Changing a nanobody against a Bacteroides eggerthii DUF3244 protein

The target, a DUF3244 domain-containing protein from Bacteroides eggerthii: MADTRSSPAILITQDNNIIYIYTDSPIQNIKITVKDETGNLVYSEYITNIYNRYPIFINNAESGIYMINLTINYTFQYYGIFDINE

The starting nanobody (VHH): QVQLVESGGGLVQAGGSLRLSCAASGFTSPADFSYWYRQAPGKEREWVAAITGIRGRTRYADSVKGRFTISRDNAKNTVYLQMNSLKPEDTAVYYCNVIYITRRGELYDYWGQGTQVTVSA

Here is the predicted structure of the unmutated complex.
Amino acid sequence: MADTRSSPAILITQDNNIIYIYTDSPIQNIKITVKDETGNLVYSEYITNIYNRYPIFINNAESGIYMINLTINYTFQYYGIFDINE
Amino acid sequence: QVQLVESGGGLVQAGGSLRLSCAASGFTSPADFSYWYRQAPGKEREWVAAITGIRGRTRYADSVKGRFTISRDNAKNTVYLQMNSLKPEDTAVYYCNVIYITRRGELYDYWGQGTQVTVSA
């Protein structure tokens, strides 16, 4: 195995209402939540076995700032912020 | 040492105004999300207002729209809540809450001690 180090690198990118989660290593279990500016849950999904690029679609979202939370393998928490402009 | 300190509460007659302040110390940058919540005796804490992001977008609970205004001064790391046309129903302890998210995806969630607002009939 060429890469023996560090937890999966997480990169989150956005294309309008599509959020892409990139991982450089397979993730067995991931829970994804997205909350709006007031803390209301607008997206929630639990997925097994993601790798490379995983898209999530935030449909009918108001313009504003959103917080994404990834719970990786039931323990690691990763948070990000993105801005939906339409 | 990171601290949030609310001030500006007190006793006021219905129809009056108060301005709450939440001063953040020990922080190096503005919060990503800043909130005011309130909790009346015997009730659950409820969200009141938010100011978020670099642009300072504001949002309000329906019960306070048009009467309350959230604002911030990033140079002072202070969040404000201007409360006008106060009603007895606004009586509560008001809490400031700020959230920071680092480039490494870490979340820090801080709460102030609360400030009492009492609106007499």

The site combines a hydrophobic patch on the target's strands (Ile65, Met67, Tyr79 and Ile81) with polar residues, including Glu37, Thr38, Ser63 and Asp83. Numbering runs sequentially along each chain rather than by an antibody scheme.

All structures and outcomes here are computed, and none comes from an assay. Each trial changes the best design so far, called the parent, and is compared with it.

Trial 1. Should I worry that D32I/R57K might wreck binding? The binder's Asp32, in CDR1, rests against target Ile81. Its Arg57, in CDR2, forms a salt bridge with target Glu37, touches Gly64 and hydrogen-bonds to the Ser63 backbone.

Prediction: Yes, binding is predicted to worsen, and the parent stays. The variant cannot be placed reliably on the target. Lysine keeps the charge but may not reproduce arginine's spread of hydrogen bonds, though the change at binder position 32 could also be responsible.

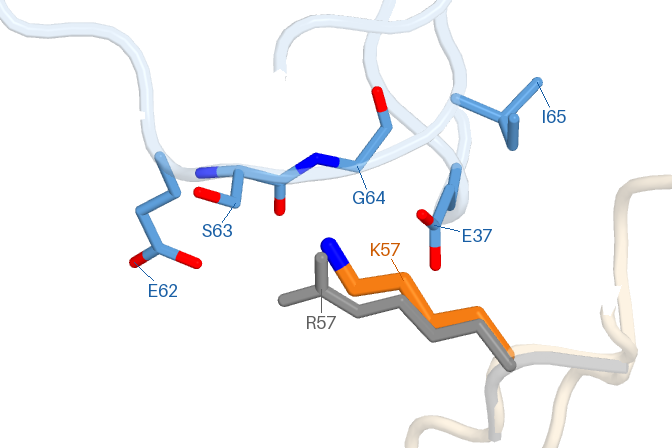
R57K laid onto the parent's pose, with the old side chain gray, the new one orange, and target Glu37, Glu62, Ser63, Gly64 and Ile65 blue. Throughout, dashed lines are the polar contacts of just the one model drawn; the text counts only contacts that most of the models share.

Trial 2. Might the I101V/L107K variant be expected to bind more poorly? Both old residues sit in CDR3 and lie against target Met67 and Tyr79, with Ile101 also reaching target Ile81.

Prediction: No; it should bind far better, and it becomes the parent. Val101 meets target Tyr79, Gly80 and Ile81, Lys107 keeps leucine's partners, and binder Ile99 gains contact with Met67. The smaller valine may let the loop settle, while lysine's hydrocarbon stem can stand in for leucine. Neither change can be credited alone.

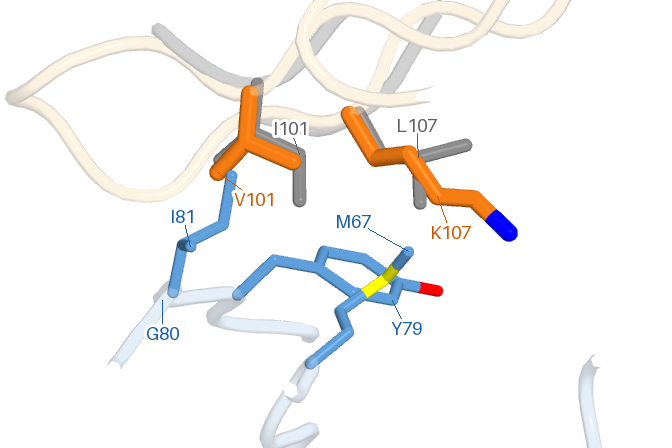
I101V/L107K with target Met67, Tyr79, Gly80 and Ile81.

Trial 3. In which direction does R55T/V101S push binding? Arg55 in CDR2 forms a salt bridge with target Asp83, and binder Val101 covers target Tyr79, Gly80 and Ile81.

Prediction: Steeply downward in the model, so the parent is kept. No dependable pose emerges. Threonine cannot supply the charge pair, and serine puts a small polar group where valine met a hydrophobic surface, so either could explain the loss.

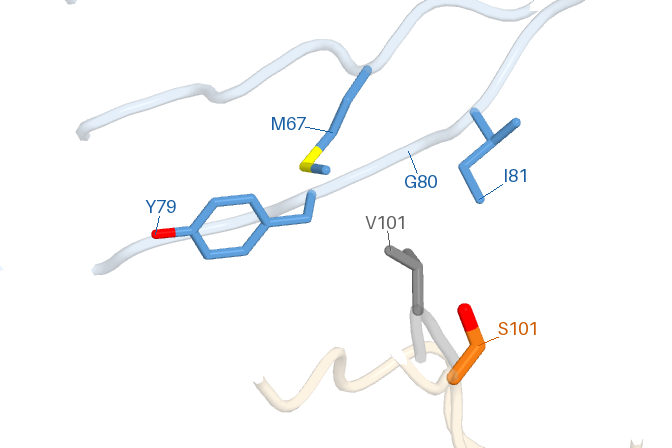
V101S laid onto the parent's pose, with target Met67, Tyr79, Gly80 and Ile81.

Trial 4. I'm worried G53R/R104A might harm binding. Should I be? Gly53 in CDR2 only grazes target Ile65, and Arg104 in CDR3 only brushes target Tyr78.

Prediction: No, binding is expected to improve, and both changes carry forward. Arg53 finds no lasting partner, and Ala104 still just brushes Tyr78. Elsewhere, binder Tyr35, Ile54 and Arg55 gain contacts with target Thr38, Ile65 and Asn85, respectively. Binder Thr52 and Arg59 lose their respective hydrogen bonds to target Glu37 and the Ser63 backbone, and binder Ile99 leaves Met67. The benefit may therefore be indirect, through a resettling of the loops.

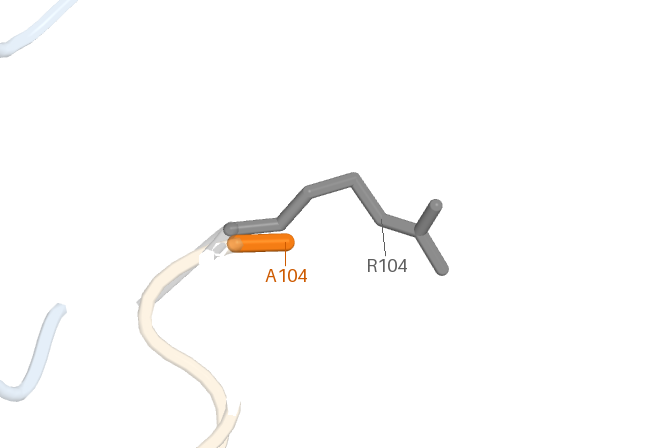
R104A, with no target residue near enough to draw.

Trial 5. Might F33T/V101L bind the target more poorly? Phe33 in CDR1 lies against target Glu37, Ile65, Met67 and Ile81, while binder Val101 touches target Tyr79 and Ile81.

Prediction: Yes, much poorer binding is expected, and the parent stands. The variant's placement is uncertain. Threonine probably cannot cover the hydrophobic patch as the phenyl ring does, and the longer leucine may add a misfit of its own.

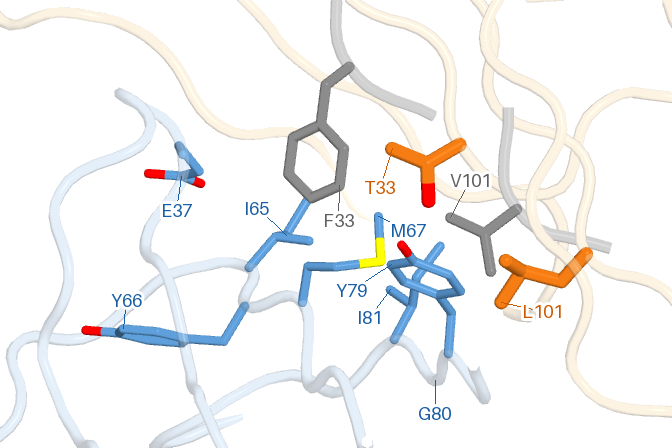
F33T/V101L with target Glu37, Ile65, Met67, Tyr79 and Ile81.

Trial 6. Which way does F33I/T52Y move binding? Binder Phe33 spans the hydrophobic patch, and Thr52 in CDR2 shares its contacts with target Glu37 and Ile65.

Prediction: Sharply downward, as computed, so neither change is kept. Ile33 reaches only target Ile81, while Tyr52 retains threonine's partners. Binder Ile54 gains contact with target Asp83, but binder Tyr35 loses its hold on the target's Glu37 backbone and Thr38, and framework Trp47 also leaves Thr38. Hydrophobicity alone may not be enough at position 33, or the bulky tyrosine may displace its neighbors.

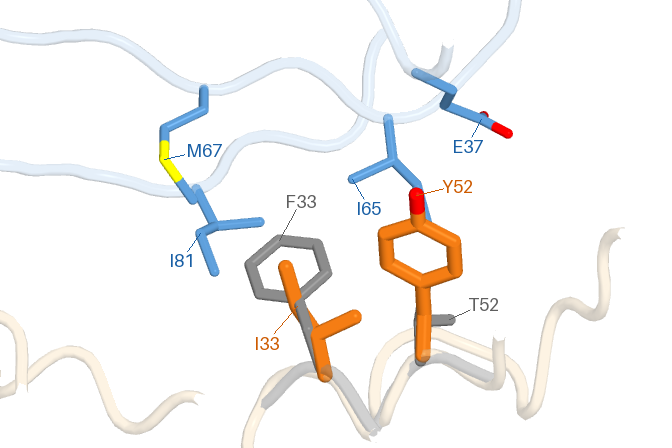
F33I/T52Y with the parent laid onto the new pose, beside target Glu37, Ile65, Met67 and Ile81.

Trial 7. Is there reason to fear that Y35W/G105D spoils binding? Tyr35 in CDR1 hydrogen-bonds to the target's Glu37 backbone and touches Thr38. Gly105 in CDR3 makes a backbone-to-backbone hydrogen bond with target Tyr79.

Prediction: Yes, predicted binding is far worse, and the parent remains. The pose shifts, neither new residue holds a steady contact, and binder Arg55 leaves target Asn85. Tryptophan is larger and lacks tyrosine's hydroxyl, while aspartate brings charge toward an aromatic surface; either might dislodge the binder.

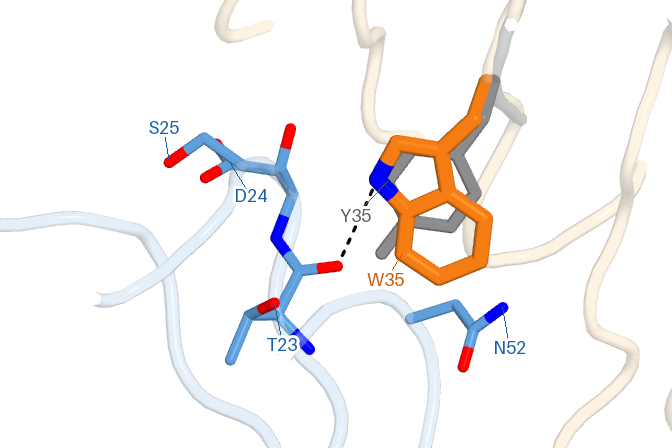
Y35W with the parent laid onto the new pose, beside target Thr23, Asp24, Ser25 and Asn52.

Trial 8. Would Y35M/E106D be expected to bind less well? Binder Tyr35 holds the target's Glu37 backbone and Thr38, whereas Glu106 in CDR3 only skims target Tyr79.

Prediction: Yes, far weaker binding is expected, and the changes are dropped. There is no trustworthy pose to inspect. Methionine, like tryptophan, lacks the hydroxyl, which suggests that tyrosine's hydrogen bond matters, although neither replacement is tested alone.

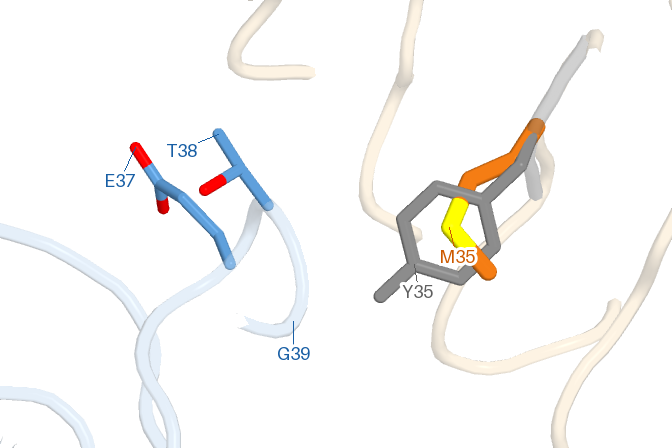
Y35M laid onto the parent's pose, with target Glu37, Thr38 and Gly39.

Trial 9. In which direction does S29E push binding? Ser29 in CDR1 has no stable contact with the target.

Prediction: Nowhere much; modelled binding stays about level, and the parent is retained. Glu29 finds no partner either, so its charge probably faces solvent.

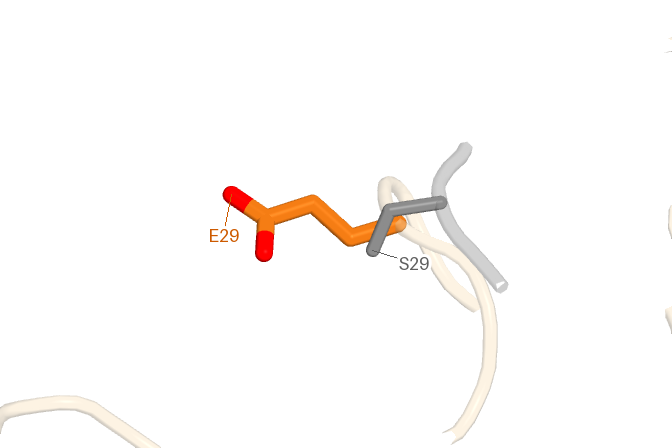
S29E, with no target residue close enough to show.

Trial 10. Should I worry about what I54R/K107L does to binding? Ile54 in CDR2 sits against target Ile65, and Lys107 in CDR3 lies along target Met67 and Tyr79.

Prediction: Yes, binding is predicted to fall greatly, so the parent stays. The model cannot place this variant with confidence. Arginine may suit the hydrophobic Ile65 poorly. Leucine at binder position 107 fits the site in the starting design, but restoring it could also undo part of the gain from trial 2.

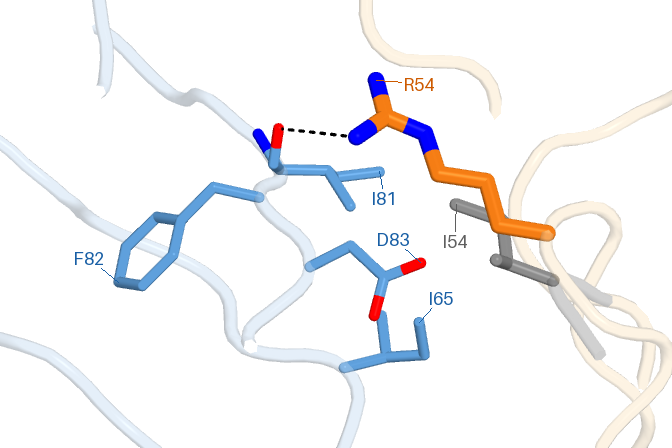
I54R with target Ile65, Ile81, Phe82 and Asp83.

Trial 11. Might V101I/G105F bind more weakly? In CDR3, Val101 touches target Tyr79 and Ile81, and Gly105 pairs its backbone with that of Tyr79.

Prediction: No; predicted binding is similar, and the parent is unchanged. Ile101 contacts target Met67, Tyr79, Gly80 and Ile81. Phe105 preserves the backbone hydrogen bond and lies against target Leu11, Ile12, Tyr78 and Tyr79. Glycine thus appears dispensable here, but the contacts do not explain why the extra packing brings no gain.

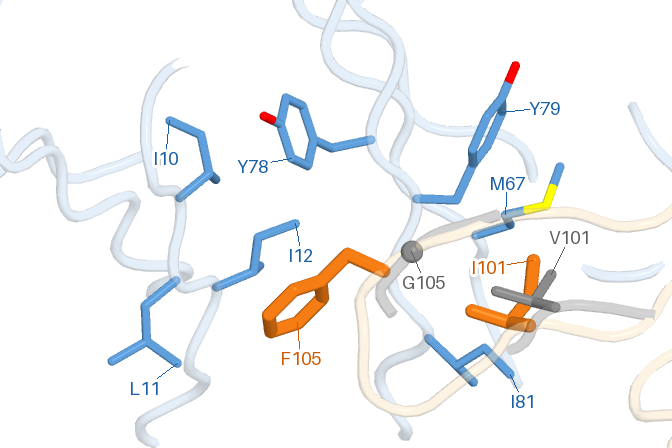
V101I/G105F with target Leu11, Ile12, Met67, Tyr78, Tyr79 and Ile81.

Trial 12. Where does D32K/R57L send binding? Binder Asp32 touches target Ile81. Binder Arg57 pairs with target Glu37, lies over Gly64 and Ile65, and hydrogen-bonds to the Ser63 backbone.

Prediction: Far downward in the model, which yields no reliable pose, and the parent is kept. Leucine can make neither of arginine's polar bonds. The charge reversal at position 32 may also hurt, and as in trial 1 the two positions cannot be separated.

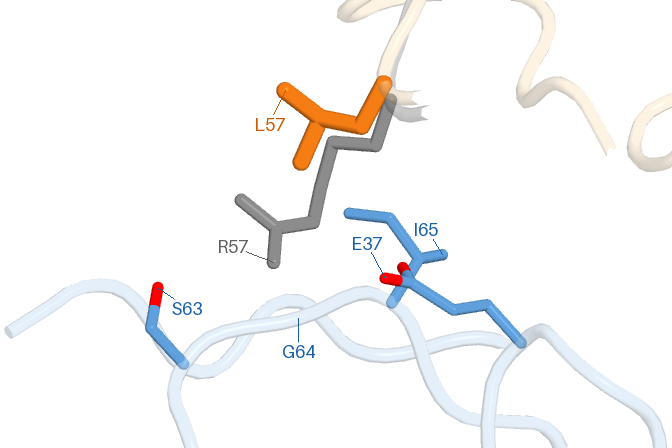
R57L laid onto the parent's pose, with target Glu37, Ser63, Gly64 and Ile65.

Trial 13. I'm concerned F33D/R57F might wreck binding. Should I be? Binder Phe33 covers target Ile65, Met67 and Ile81 and touches Glu37, the salt-bridge partner of binder Arg57.

Prediction: Yes, a large loss is predicted, and neither change survives. How the variant would sit is unclear. Aspartate would put a negative charge on a hydrophobic patch beside Glu37 just as a balancing positive charge is removed, a plausibly costly combination.

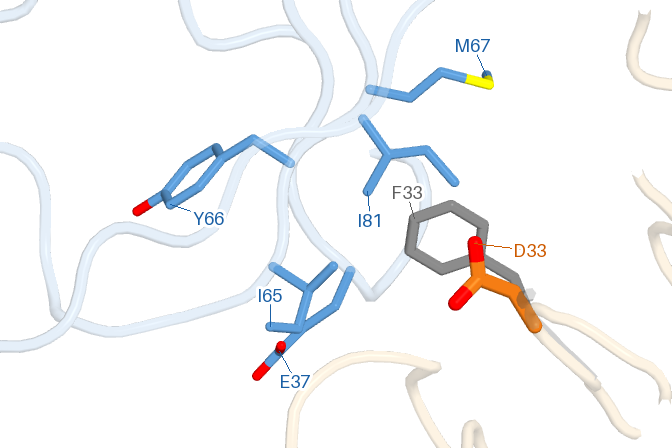
F33D laid onto the parent's pose, with target Glu37, Ile65, Met67 and Ile81.

Trial 14. Might the F33P/I54T variant bind more poorly? Binder Phe33 and Ile54 both rest on target Ile65, with the ring extending to Glu37, Met67 and Ile81.

Prediction: Yes, far poorer binding is expected, and the parent stands. No convincing arrangement is found. Both changes probably reduce the hydrophobic cover over Ile65, and proline may also distort CDR1.

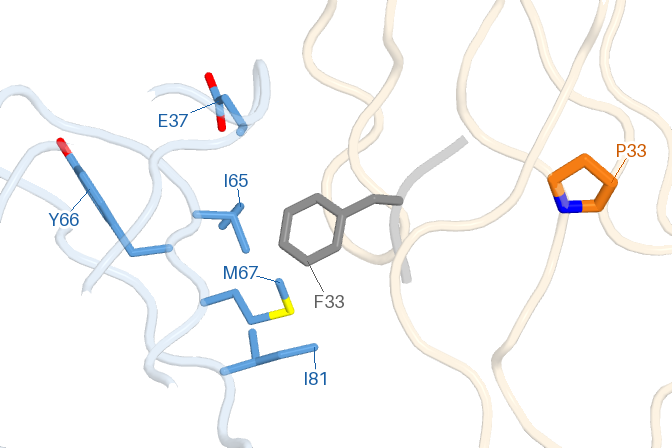
F33P laid onto the parent's pose, with target Glu37, Ile65, Met67 and Ile81.

Trial 15. Which way does A104L push binding? Ala104 in CDR3 makes only glancing contact with target Tyr78.

Prediction: Neither way; computed binding stays roughly put, and alanine is retained. Leucine also just grazes Tyr78, as arginine does in the earlier designs, suggesting that this side chain lies at the margin of the interface.

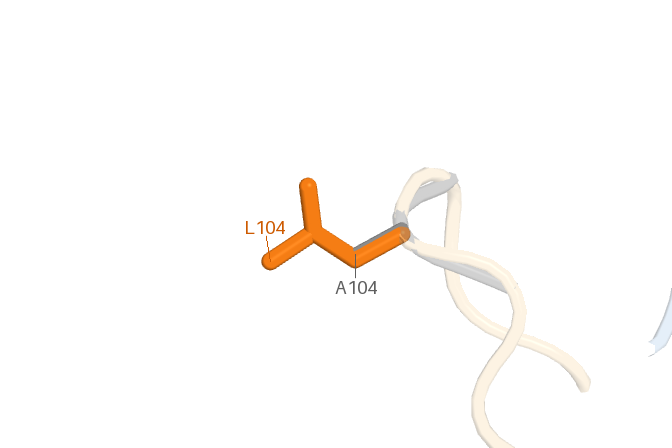
A104L, with no target residue within drawing distance.

Trial 16. Should I worry that G56N might damage binding? Gly56 in CDR2 has no lasting contact with the target.

Prediction: No, it is predicted to enhance binding, and the variant becomes the parent. Asn56 has no steady partner either, so the contacts do not explain the gain. It might favor a useful loop shape between binder Arg55 and Arg57.

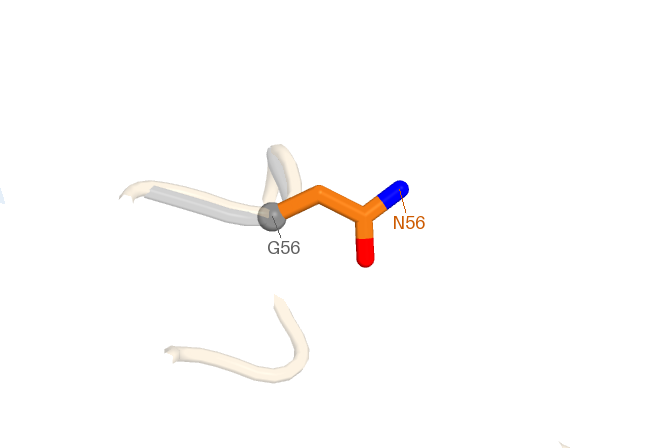
G56N, with no target residue near enough to appear.

Trial 17. In which direction does I54K/R55N move binding? In CDR2, Ile54 touches target Ile65, while Arg55 forms a salt bridge with target Asp83, hydrogen-bonds to the Ile84 backbone and rests against Asn85.

Prediction: Strongly downward, as modelled, so the parent remains. The variant has no dependable placement. Lysine brings charge to a hydrophobic contact, and asparagine gives up the salt bridge. Either reason would fit the earlier losses involving these positions, though neither is isolated.

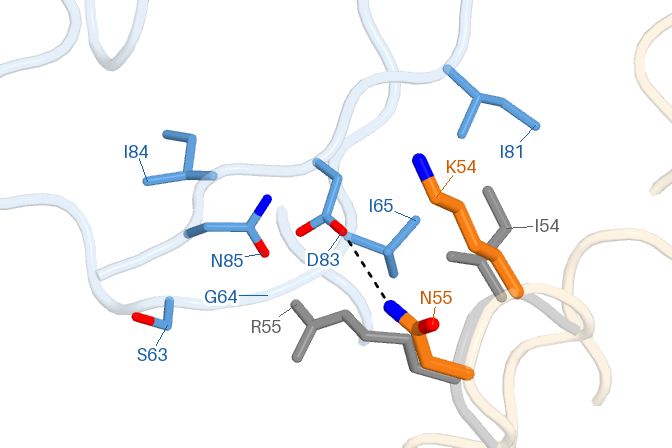
I54K/R55N with target Ile65, Ile81, Asp83, Ile84 and Asn85.

The best design carries G53R/G56N/I101V/R104A/L107K. It has a confidently modelled interface and is predicted to bind far better than the start.

Its sequence: QVQLVESGGGLVQAGGSLRLSCAASGFTSPADFSYWYRQAPGKEREWVAAITRIRNRTRYADSVKGRFTISRDNAKNTVYLQMNSLKPEDTAVYYCNVIYVTRAGEKYDYWGQGTQVTVSA

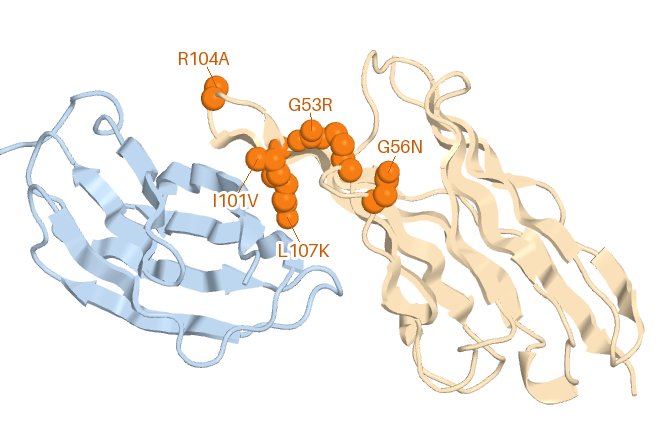
The whole final complex, with the target pale blue, the binder pale orange and side chains that differ from the start as orange spheres.

What does this target want from a binder? The predictions favor hydrophobic cover over target Ile65, Met67, Tyr79 and Ile81. The binder supplies it with an aromatic Phe33, an aliphatic Ile54, valine or perhaps isoleucine at 101, and the long stem of Lys107, with Asp32 also touching Ile81.

Around that patch, they favor binder arginines facing the target's acids: Arg55 for Asp83, and Arg57 and Arg59 for Glu37. Binder Tyr35 and Trp47 hold the target loop containing Glu37 and Thr38, and the backbone at binder position 105 pairs with target Tyr79. Binder Asn56 is favored without a steady contact, while positions 29 and 104 tolerate the single changes tried.

The predictions argue against removing the binder's ring at 33, replacing Tyr35, making 54 or 101 polar, or giving up the arginines at 55 and 57. Each of these cautions rests on paired changes, so the share of any one residue remains an inference.